A tyrosine on a strand of the target, a bacterial cysteine-rich CPCC domain-containing protein, lay among several heavy-chain side chains of the starting antibody Fv. The site around it combined acidic residues with a hydrophobic patch. All structures and binding effects described here were computed predictions, and none was measured.

Target sequence: MIRRILQWLGIRKEFGWYQPEDPTPREQCPCCDYISLAERNRYLICPICFWEDEGQDLHAPDEYSGPNHMSLREGRENFLAFGACSRDMLEHVLLPEDRGDYRYIKRSLDSQCEDEKNR

Starting Fv: VH: EVQLVQSGAEVKKPGSSVKVSCKASGGSFRDSRISWVRQAPGQGLEWMGVIVVKDGVTNYAQKFQGRVTITADESTSTAYMELSSLRSEDTAVYYCARTHHGSPFYALDYWGQGTLVTVSS VL: NFMLTQPHSVSESPGKTVTISCTRSSGRVGSLVAQWYQQRPGSAPTTVIYENNKRHSGVPDRFSGSIDSSSNSASLTISGLKTEDEADYYCQSLDIDTVVLVFGGGTKLTVL

The two are predicted to dock like this:
């Protein structure tokens, strides 16, 4: 946050600036729709579904995600089917009973696509 | 088949900077993540930071924030670590290490040979 | 971030079994994922165990790793000890909330 202000003022930015000062979840995971990430596009791992966030979101659901070895569409389908972005990650995710501290705001791929198409 | 070859030993004065290189061969450099880990004489391993090569995203240990810069050059398959405002306690062997392919837990699978940096007046 | 605590040293005779512990100071029960590295004197570290119990390529099956979730700890077990196993051993885990790699203080294994 302070680094963003300094960058806007034209002050020389530090080489490499990522380390979240506040780890509190405030951003939505694109895979499971829980508010589970401190920041987007920082390679943080969602504790709910174990999606690694390289910045993909619903406007481009079919792009391959290298860290996750699948597309976002596949990860979303997997989470709905069995509760993790992949079966290999199922043993690492928070159990459903431990998710109570996280907000959930459901989104739909079809709604996002329709809004973006300007029709 | 993956190898990480680091630049040679350096002797530096307090207050100066050092830049250590780590040239990778084998595997996909663009798809890798490179950590830097140091070890002071007689001490344990201390993580300094990591770079995700394909888009330049970095994360640094708080102890080094503001003094360390990690970069990568895809055209030469080389990562760099620069440590500024050197002090005598920065005397250490500096290692680069690659993240295990497909591990979201940042397990390190291949290590460079190490680069001794000596900071003395 | 958390700390990882290891014993400073352990020793055991050739052919016997040793276990090196690694205790995490804090963290959600069941969330510990540990890696283990071996460093022989004068050499760079090499990877032995990743993701709790997976052996790195070329590591003999007498090396094994385990997790005790209730005590928030990991263990490296080396059976059939050989003199070449004499080394420093480091555990490591990721703080996934901040993407910070944490190393234990290291354990010197002496094979007598």

Numbering is sequential along each chain. Binder residues are marked heavy or light, and all others belong to the target. Each design was compared with the baseline, the best design up to that point.

The first design combined heavy D55S with light V100T. Heavy Asp55 had rested against Tyr43 and hydrogen-bonded to it, whereas light Val100 had no steady contact. The swaps were predicted to leave the Fv a weaker binder, and the starting baseline stood. No reliable pose emerged, but serine may have been too short to reach the tyrosine hydroxyl.

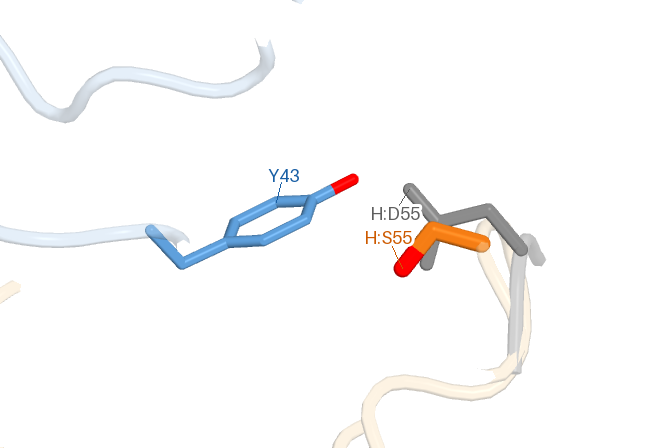
Heavy D55S is overlaid on the earlier pose beside Tyr43, with the old side chain gray, the new one orange and the target blue. Only one of the repeated predictions is pictured each time, with dashes for its possible hydrogen bonds; a bond that most other predictions lack is treated as absent in the text.

Heavy F105Y, paired with light V100L at the same noncontacting position, altered a ring that had lain against Phe50 and His92. With both in place, the design underperformed the baseline in predicted binding. It could not be placed with confidence, although a hydroxyl would plausibly be costly to bury in this largely nonpolar patch.

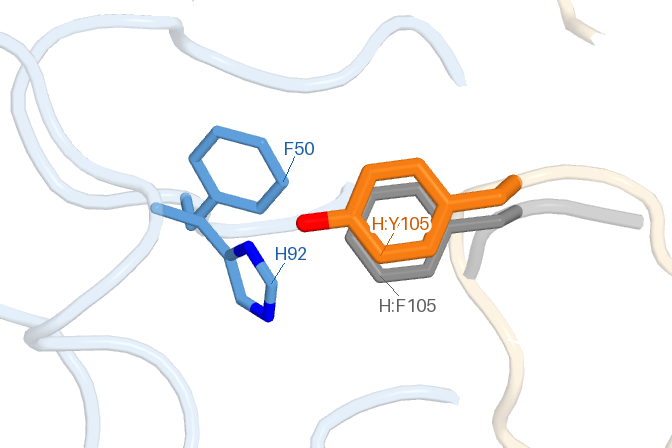
Heavy F105Y is overlaid on the earlier pose beside Phe50 and His92.

Heavy R33G and heavy G102H came next. Heavy Arg33 had met Tyr43 and formed a salt bridge with Glu52, while heavy Gly102 grazed His69. The variant was predicted to be affinity-lowering. Its pose was uncertain, and either the lost positive charge or crowding at the former glycine could have been responsible.

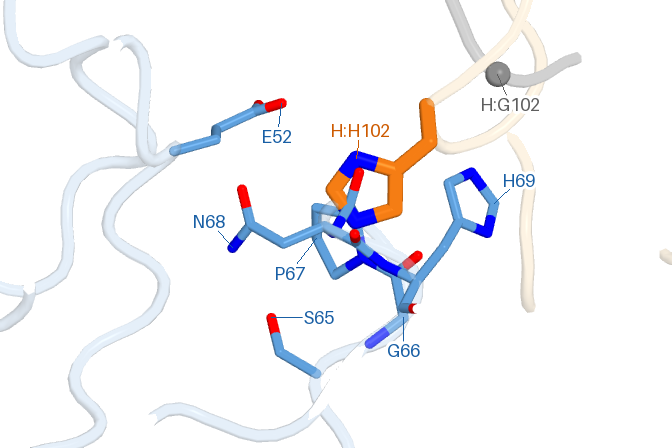
Heavy G102H is overlaid on the earlier pose near Glu52 and Ser65 through His69.

Heavy H101L and light T98R changed two marginal residues, the histidine having brushed His69 and the threonine Tyr18 and Pro20. When they were introduced, the modelled complex was far tighter, and it became the baseline. Heavy Leu101 settled against Pro67, a suitable nonpolar partner, while light Arg98 lay on Pro23 and hydrogen-bonded to the Glu21 backbone. The pose shifted, bringing heavy Gln62 onto Glu21 and taking heavy Arg33 off Tyr43. Neither swap could be credited alone.

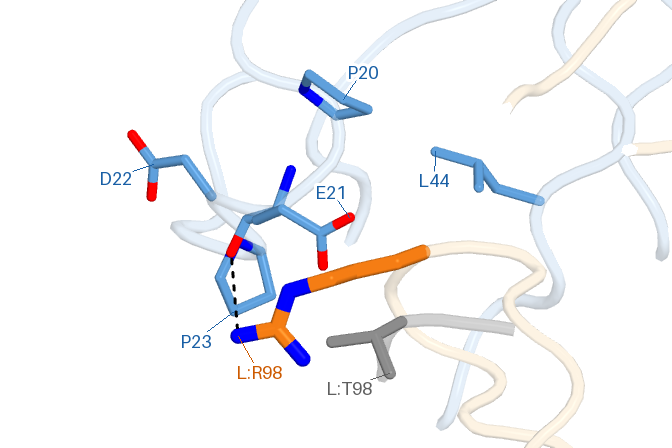
Light T98R is shown with Pro20 through Pro23 and Leu44.

Heavy K54R and light R98K exchanged basic residues at the salt bridge to Glu54 and the hydrogen bond to Glu21, respectively. Swapping them in was expected to weaken binding. Heavy Arg54 only skimmed Tyr43, Glu54 and Gly66, and light Lys98 touched Glu21 without the hydrogen bond. The loss of the salt bridge suggested that it depended on side-chain shape as well as charge.

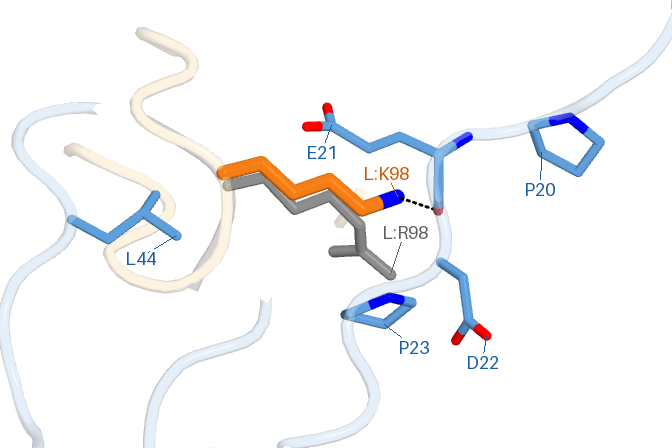
Light R98K is shown with Pro20 through Pro23 and Leu44.

Heavy V52F enlarged a residue resting on Tyr43, and light R98L removed the arginine that met Glu21 and Pro23. This design fell below the baseline in predicted binding. Heavy Phe52 still reached Tyr43, but light Leu98 found no steady partner, and a shift in pose parted heavy Gln62 from Glu21 and heavy Leu101 from Pro67. The larger ring may have kept its own contact at the expense of others.

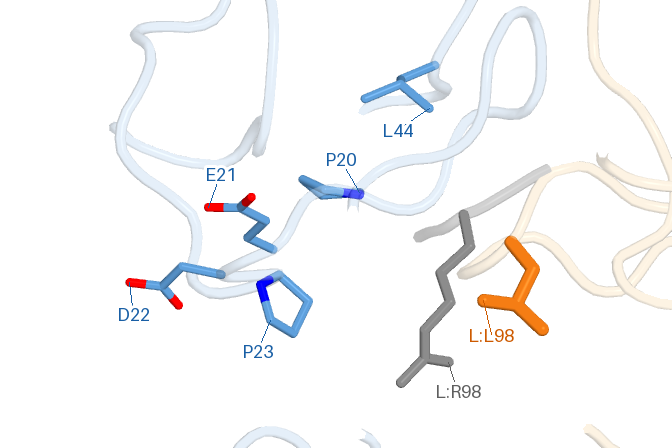
Light R98L is shown with Pro20 through Pro23 and Leu44.

Heavy F105S and light I96V shortened two side chains on the hydrophobic patch, where heavy Phe105 had covered Phe50, Met89 and His92, and light Ile96 had met Ile45 and Phe50. The pair was computed to lower affinity sharply. No dependable pose was obtained, but the loss of buried nonpolar surface was a likely cause.

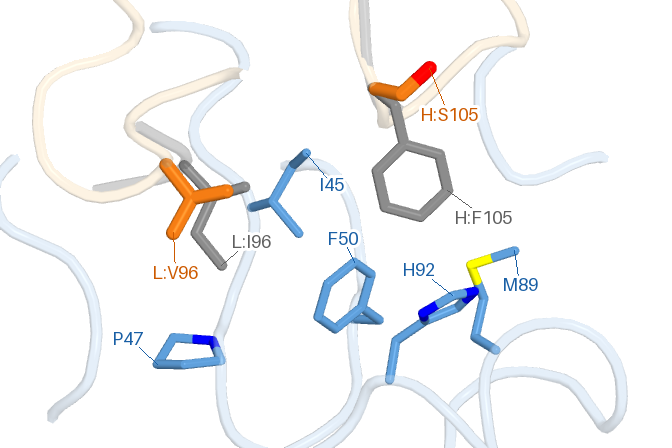
Light I96V and heavy F105S are overlaid on the earlier pose with Ile45, Pro47, Phe50, Met89 and His92.

Heavy F105L replaced the same ring, while light V99I extended a residue lying on Leu44. With these swaps introduced, the predicted complex was far weaker, and its geometry was unresolved. Hydrophobicity alone may not have substituted for a flat aromatic face against Phe50 and His92, although the light-chain swap could also have contributed.

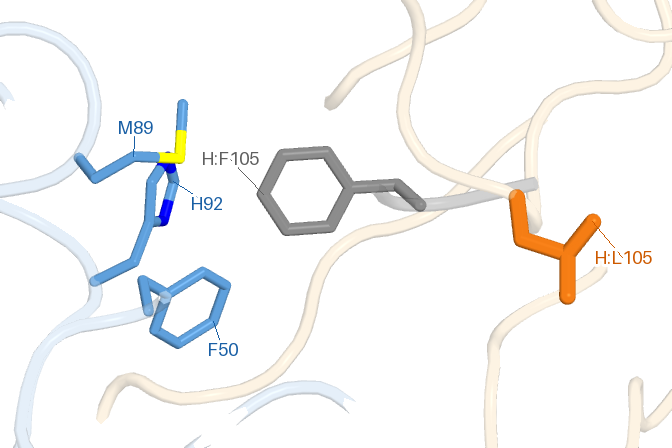
Heavy F105L is overlaid on the earlier pose with Phe50, Met89 and His92.

Heavy Y106W was combined with light D97T. Heavy Tyr106 had made only glancing contact with Tyr43 and Glu52, and light Asp97 had leaned on Pro23. The swaps left the Fv a stronger predicted binder and were carried forward. Heavy Trp106 pressed against both Tyr43 and Glu52 and donated a hydrogen bond to the latter, whereas light Thr97 merely brushed Pro23 and Leu44. Closer engagement of Glu52 was a plausible explanation, though the swaps were not tested separately.

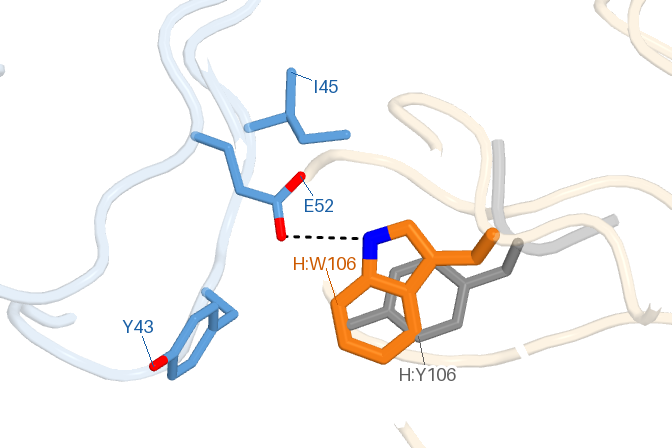
Heavy Y106W is shown with Tyr43, Ile45 and Glu52.

Heavy V52F, at the Tyr43 contact, was then paired with light I96K, where the isoleucine now touched Ile45, Pro47 and Phe50. With both in place, predicted binding fell far short of the baseline. The pose was unreliable, but a charge in the hydrophobic patch would be expensive to strip of water, and the bulky phenylalanine may have added to the cost.

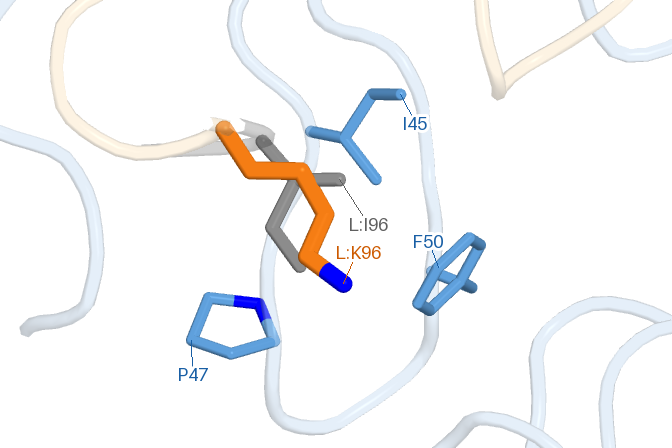
Light I96K is overlaid on the earlier pose with Ile45, Pro47 and Phe50.

Heavy G102Y replaced a glycine whose backbone hydrogen-bonded to His69, and light I96M replaced the same isoleucine with an unbranched chain. The prediction classed this variant as affinity-lowering. Heavy Tyr102 kept the backbone bond and added packing against Gly66, Pro67 and His69, but light Met96 retained only Phe50. Losing Ile45 and Pro47 may have outweighed anything the tyrosine offered.

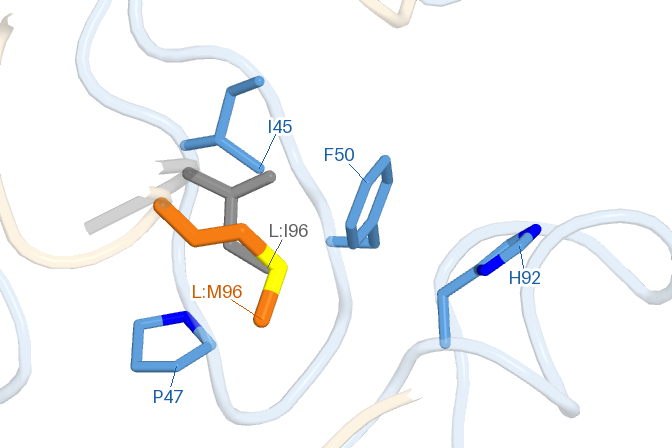
Light I96M is shown with Ile45, Pro47, Phe50 and His92, with the old binder overlaid on the new pose.

Heavy R33F and heavy K54H replaced the residues that formed salt bridges with Glu52 and Glu54. On their introduction, the computed complex was far weaker. No trustworthy pose was found, but neither phenylalanine nor a mostly neutral histidine would be expected to complement those carboxylates as the original cations had.

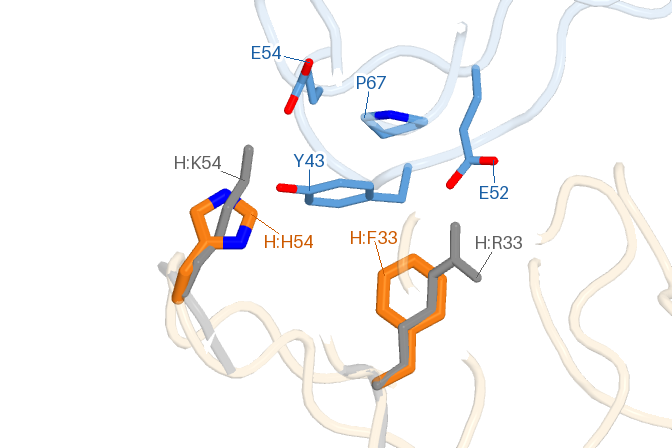
Heavy K54H and heavy R33F are overlaid on the earlier pose with Tyr43, Glu52, Glu54 and Pro67.

Heavy V52L and heavy G102T added bulk at the Tyr43 contact and at the backbone bond to His69. Swapping them in made the Fv a much weaker predicted binder, with no well-defined pose. Leucine may have crowded Tyr43, or the branched threonine may have disfavored the loop conformation that glycine allowed.

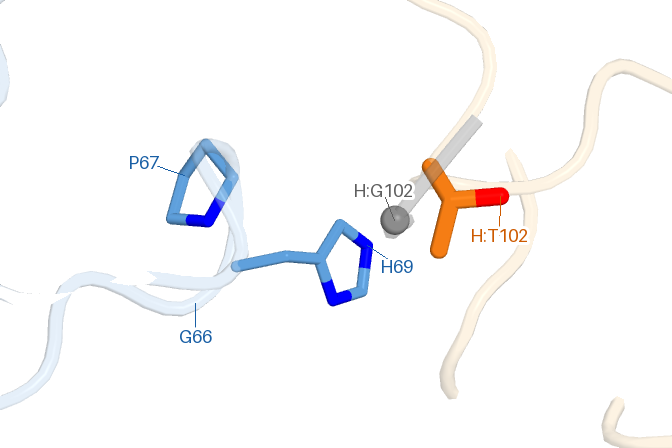
Heavy G102T is shown with Gly66, Pro67 and His69.

Heavy R33I removed the charged partner of Glu52, while light I96V trimmed the side chain on Ile45, Pro47 and Phe50. The design was predicted to underperform the baseline by a wide margin. Its placement was uncertain, but it had probably given up both a salt bridge and some hydrophobic fit.

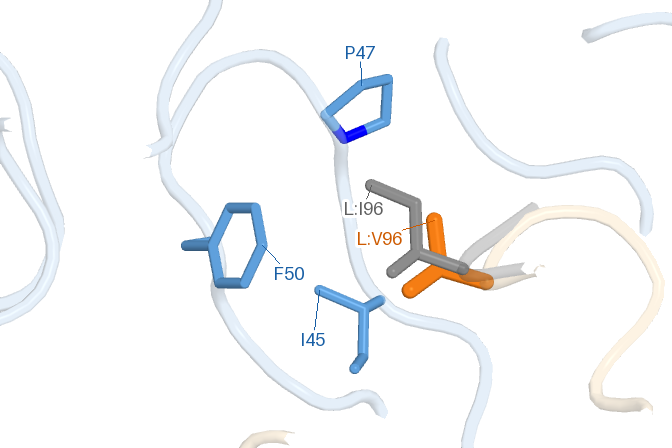
Light I96V is overlaid on the earlier pose with Ile45, Pro47 and Phe50.

Heavy V57Y accompanied light S31V. Heavy Val57 had sat against Arg42 and Tyr43, and light Ser31 had hydrogen-bonded to His92. The variant was modelled as strongly affinity-lowering. Heavy Tyr57 kept both contacts and gained a hydrogen bond to the Arg42 backbone, but heavy Thr58 and heavy Asn59 lost hydrogen bonds to that residue. Light Val31, lacking a hydroxyl, only grazed Glu91 and His92. The new bond apparently did not repay the disrupted ones.

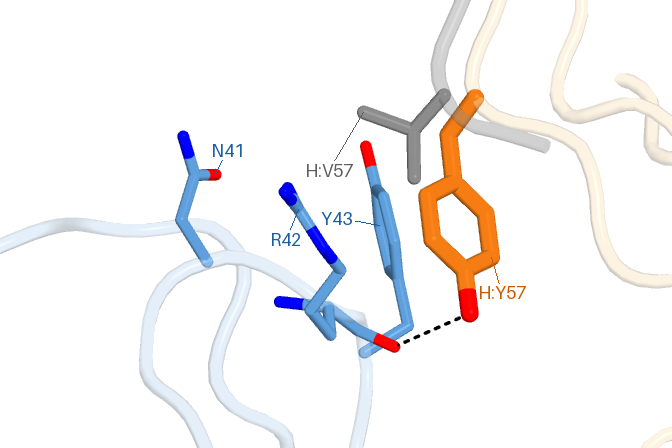
Heavy V57Y is shown with Asn41, Arg42 and Tyr43.

Heavy W106K replaced the tryptophan on Tyr43 and Glu52, and light R98T restored threonine where arginine had met Glu21 and Pro23. When both were introduced, the predicted complex was tighter, and it became the baseline. Heavy Lys106 formed a salt bridge with Glu52, light Thr98 lightly touched Leu44, and heavy Gln65 gained contact with Tyr18. Charge pairing may have suited Glu52 better than the indole had, and light Arg98 appeared dispensable in this setting.

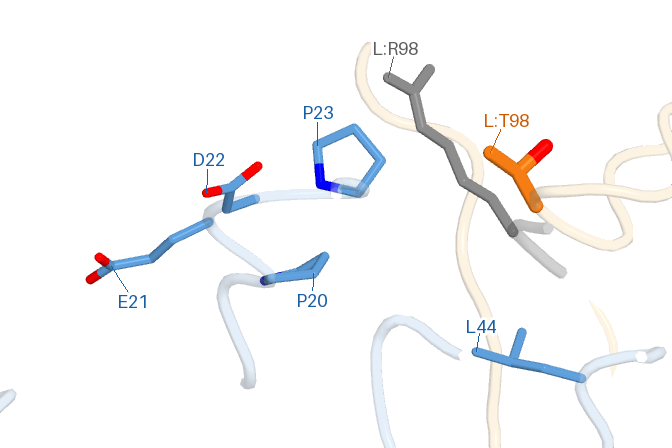
Light R98T is shown with Pro20 through Pro23 and Leu44.

Heavy R33K changed the other cation paired with Glu52, and light L32F altered a residue with no steady target contact. The swaps were predicted to leave the Fv a stronger binder, and both were kept. Heavy Lys33 preserved the salt bridge and light Phe32 still had no steady partner, while heavy Gln65 left Tyr18 and light Val29 left Leu94. These contacts did not explain the gain.

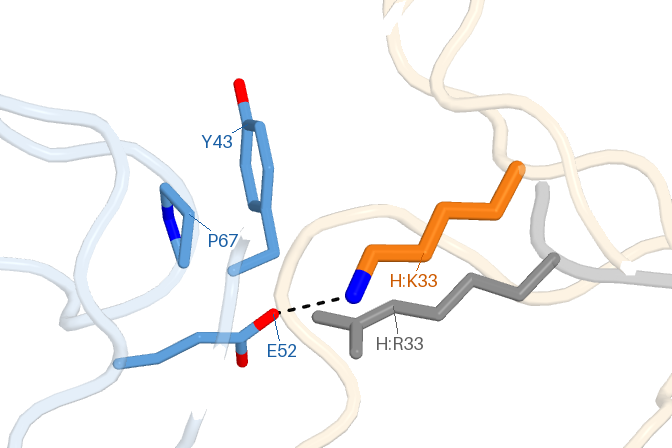
Heavy R33K is shown with Tyr43, Glu52 and Pro67.

This design was the best overall, with a confidently modelled interface and far better predicted binding than the starting Fv. It differed from the start by heavy R33K, H101L and Y106K, and by light L32F and D97T.

Final Fv: VH: EVQLVQSGAEVKKPGSSVKVSCKASGGSFRDSKISWVRQAPGQGLEWMGVIVVKDGVTNYAQKFQGRVTITADESTSTAYMELSSLRSEDTAVYYCARTHLGSPFKALDYWGQGTLVTVSS VL: NFMLTQPHSVSESPGKTVTISCTRSSGRVGSFVAQWYQQRPGSAPTTVIYENNKRHSGVPDRFSGSIDSSSNSASLTISGLKTEDEADYYCQSLDITTVVLVFGGGTKLTVL

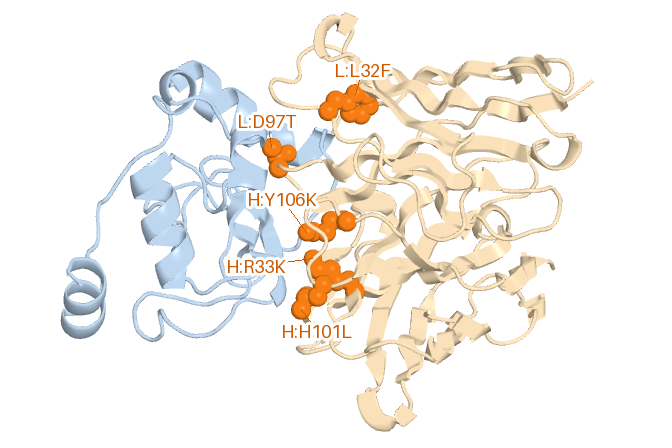
The final complex is shown with the target pale blue, the binder pale orange and the side chains that differ from the start as orange spheres.

Taken together, the predictions favored positive charge opposite the target's glutamates, with heavy Lys33 and heavy Lys106 on Glu52 and heavy Lys54 on Glu54. On the hydrophobic patch they favored aromatic heavy Phe105 against Phe50, Met89 and His92, and branched light Ile96 against Ile45 and Phe50, while nonpolar heavy Leu101 covered Pro67. Tyr43 was best served by compact heavy Val52 and heavy Val57 and a hydrogen bond from heavy Asp55. Further hydrogen bonds joined heavy Thr58 and heavy Asn59 to Arg42, the heavy Gly102 backbone to His69, and light Ser31 to His92.

The predictions disfavored designs that removed the cations, enlarged the valines beside Tyr43, or replaced heavy Gly102, heavy Phe105 or light Ile96, even with similar residues. Because swaps always came in pairs, each of these preferences remained an inference, but matched charge and close fit generally fared better than added bulk.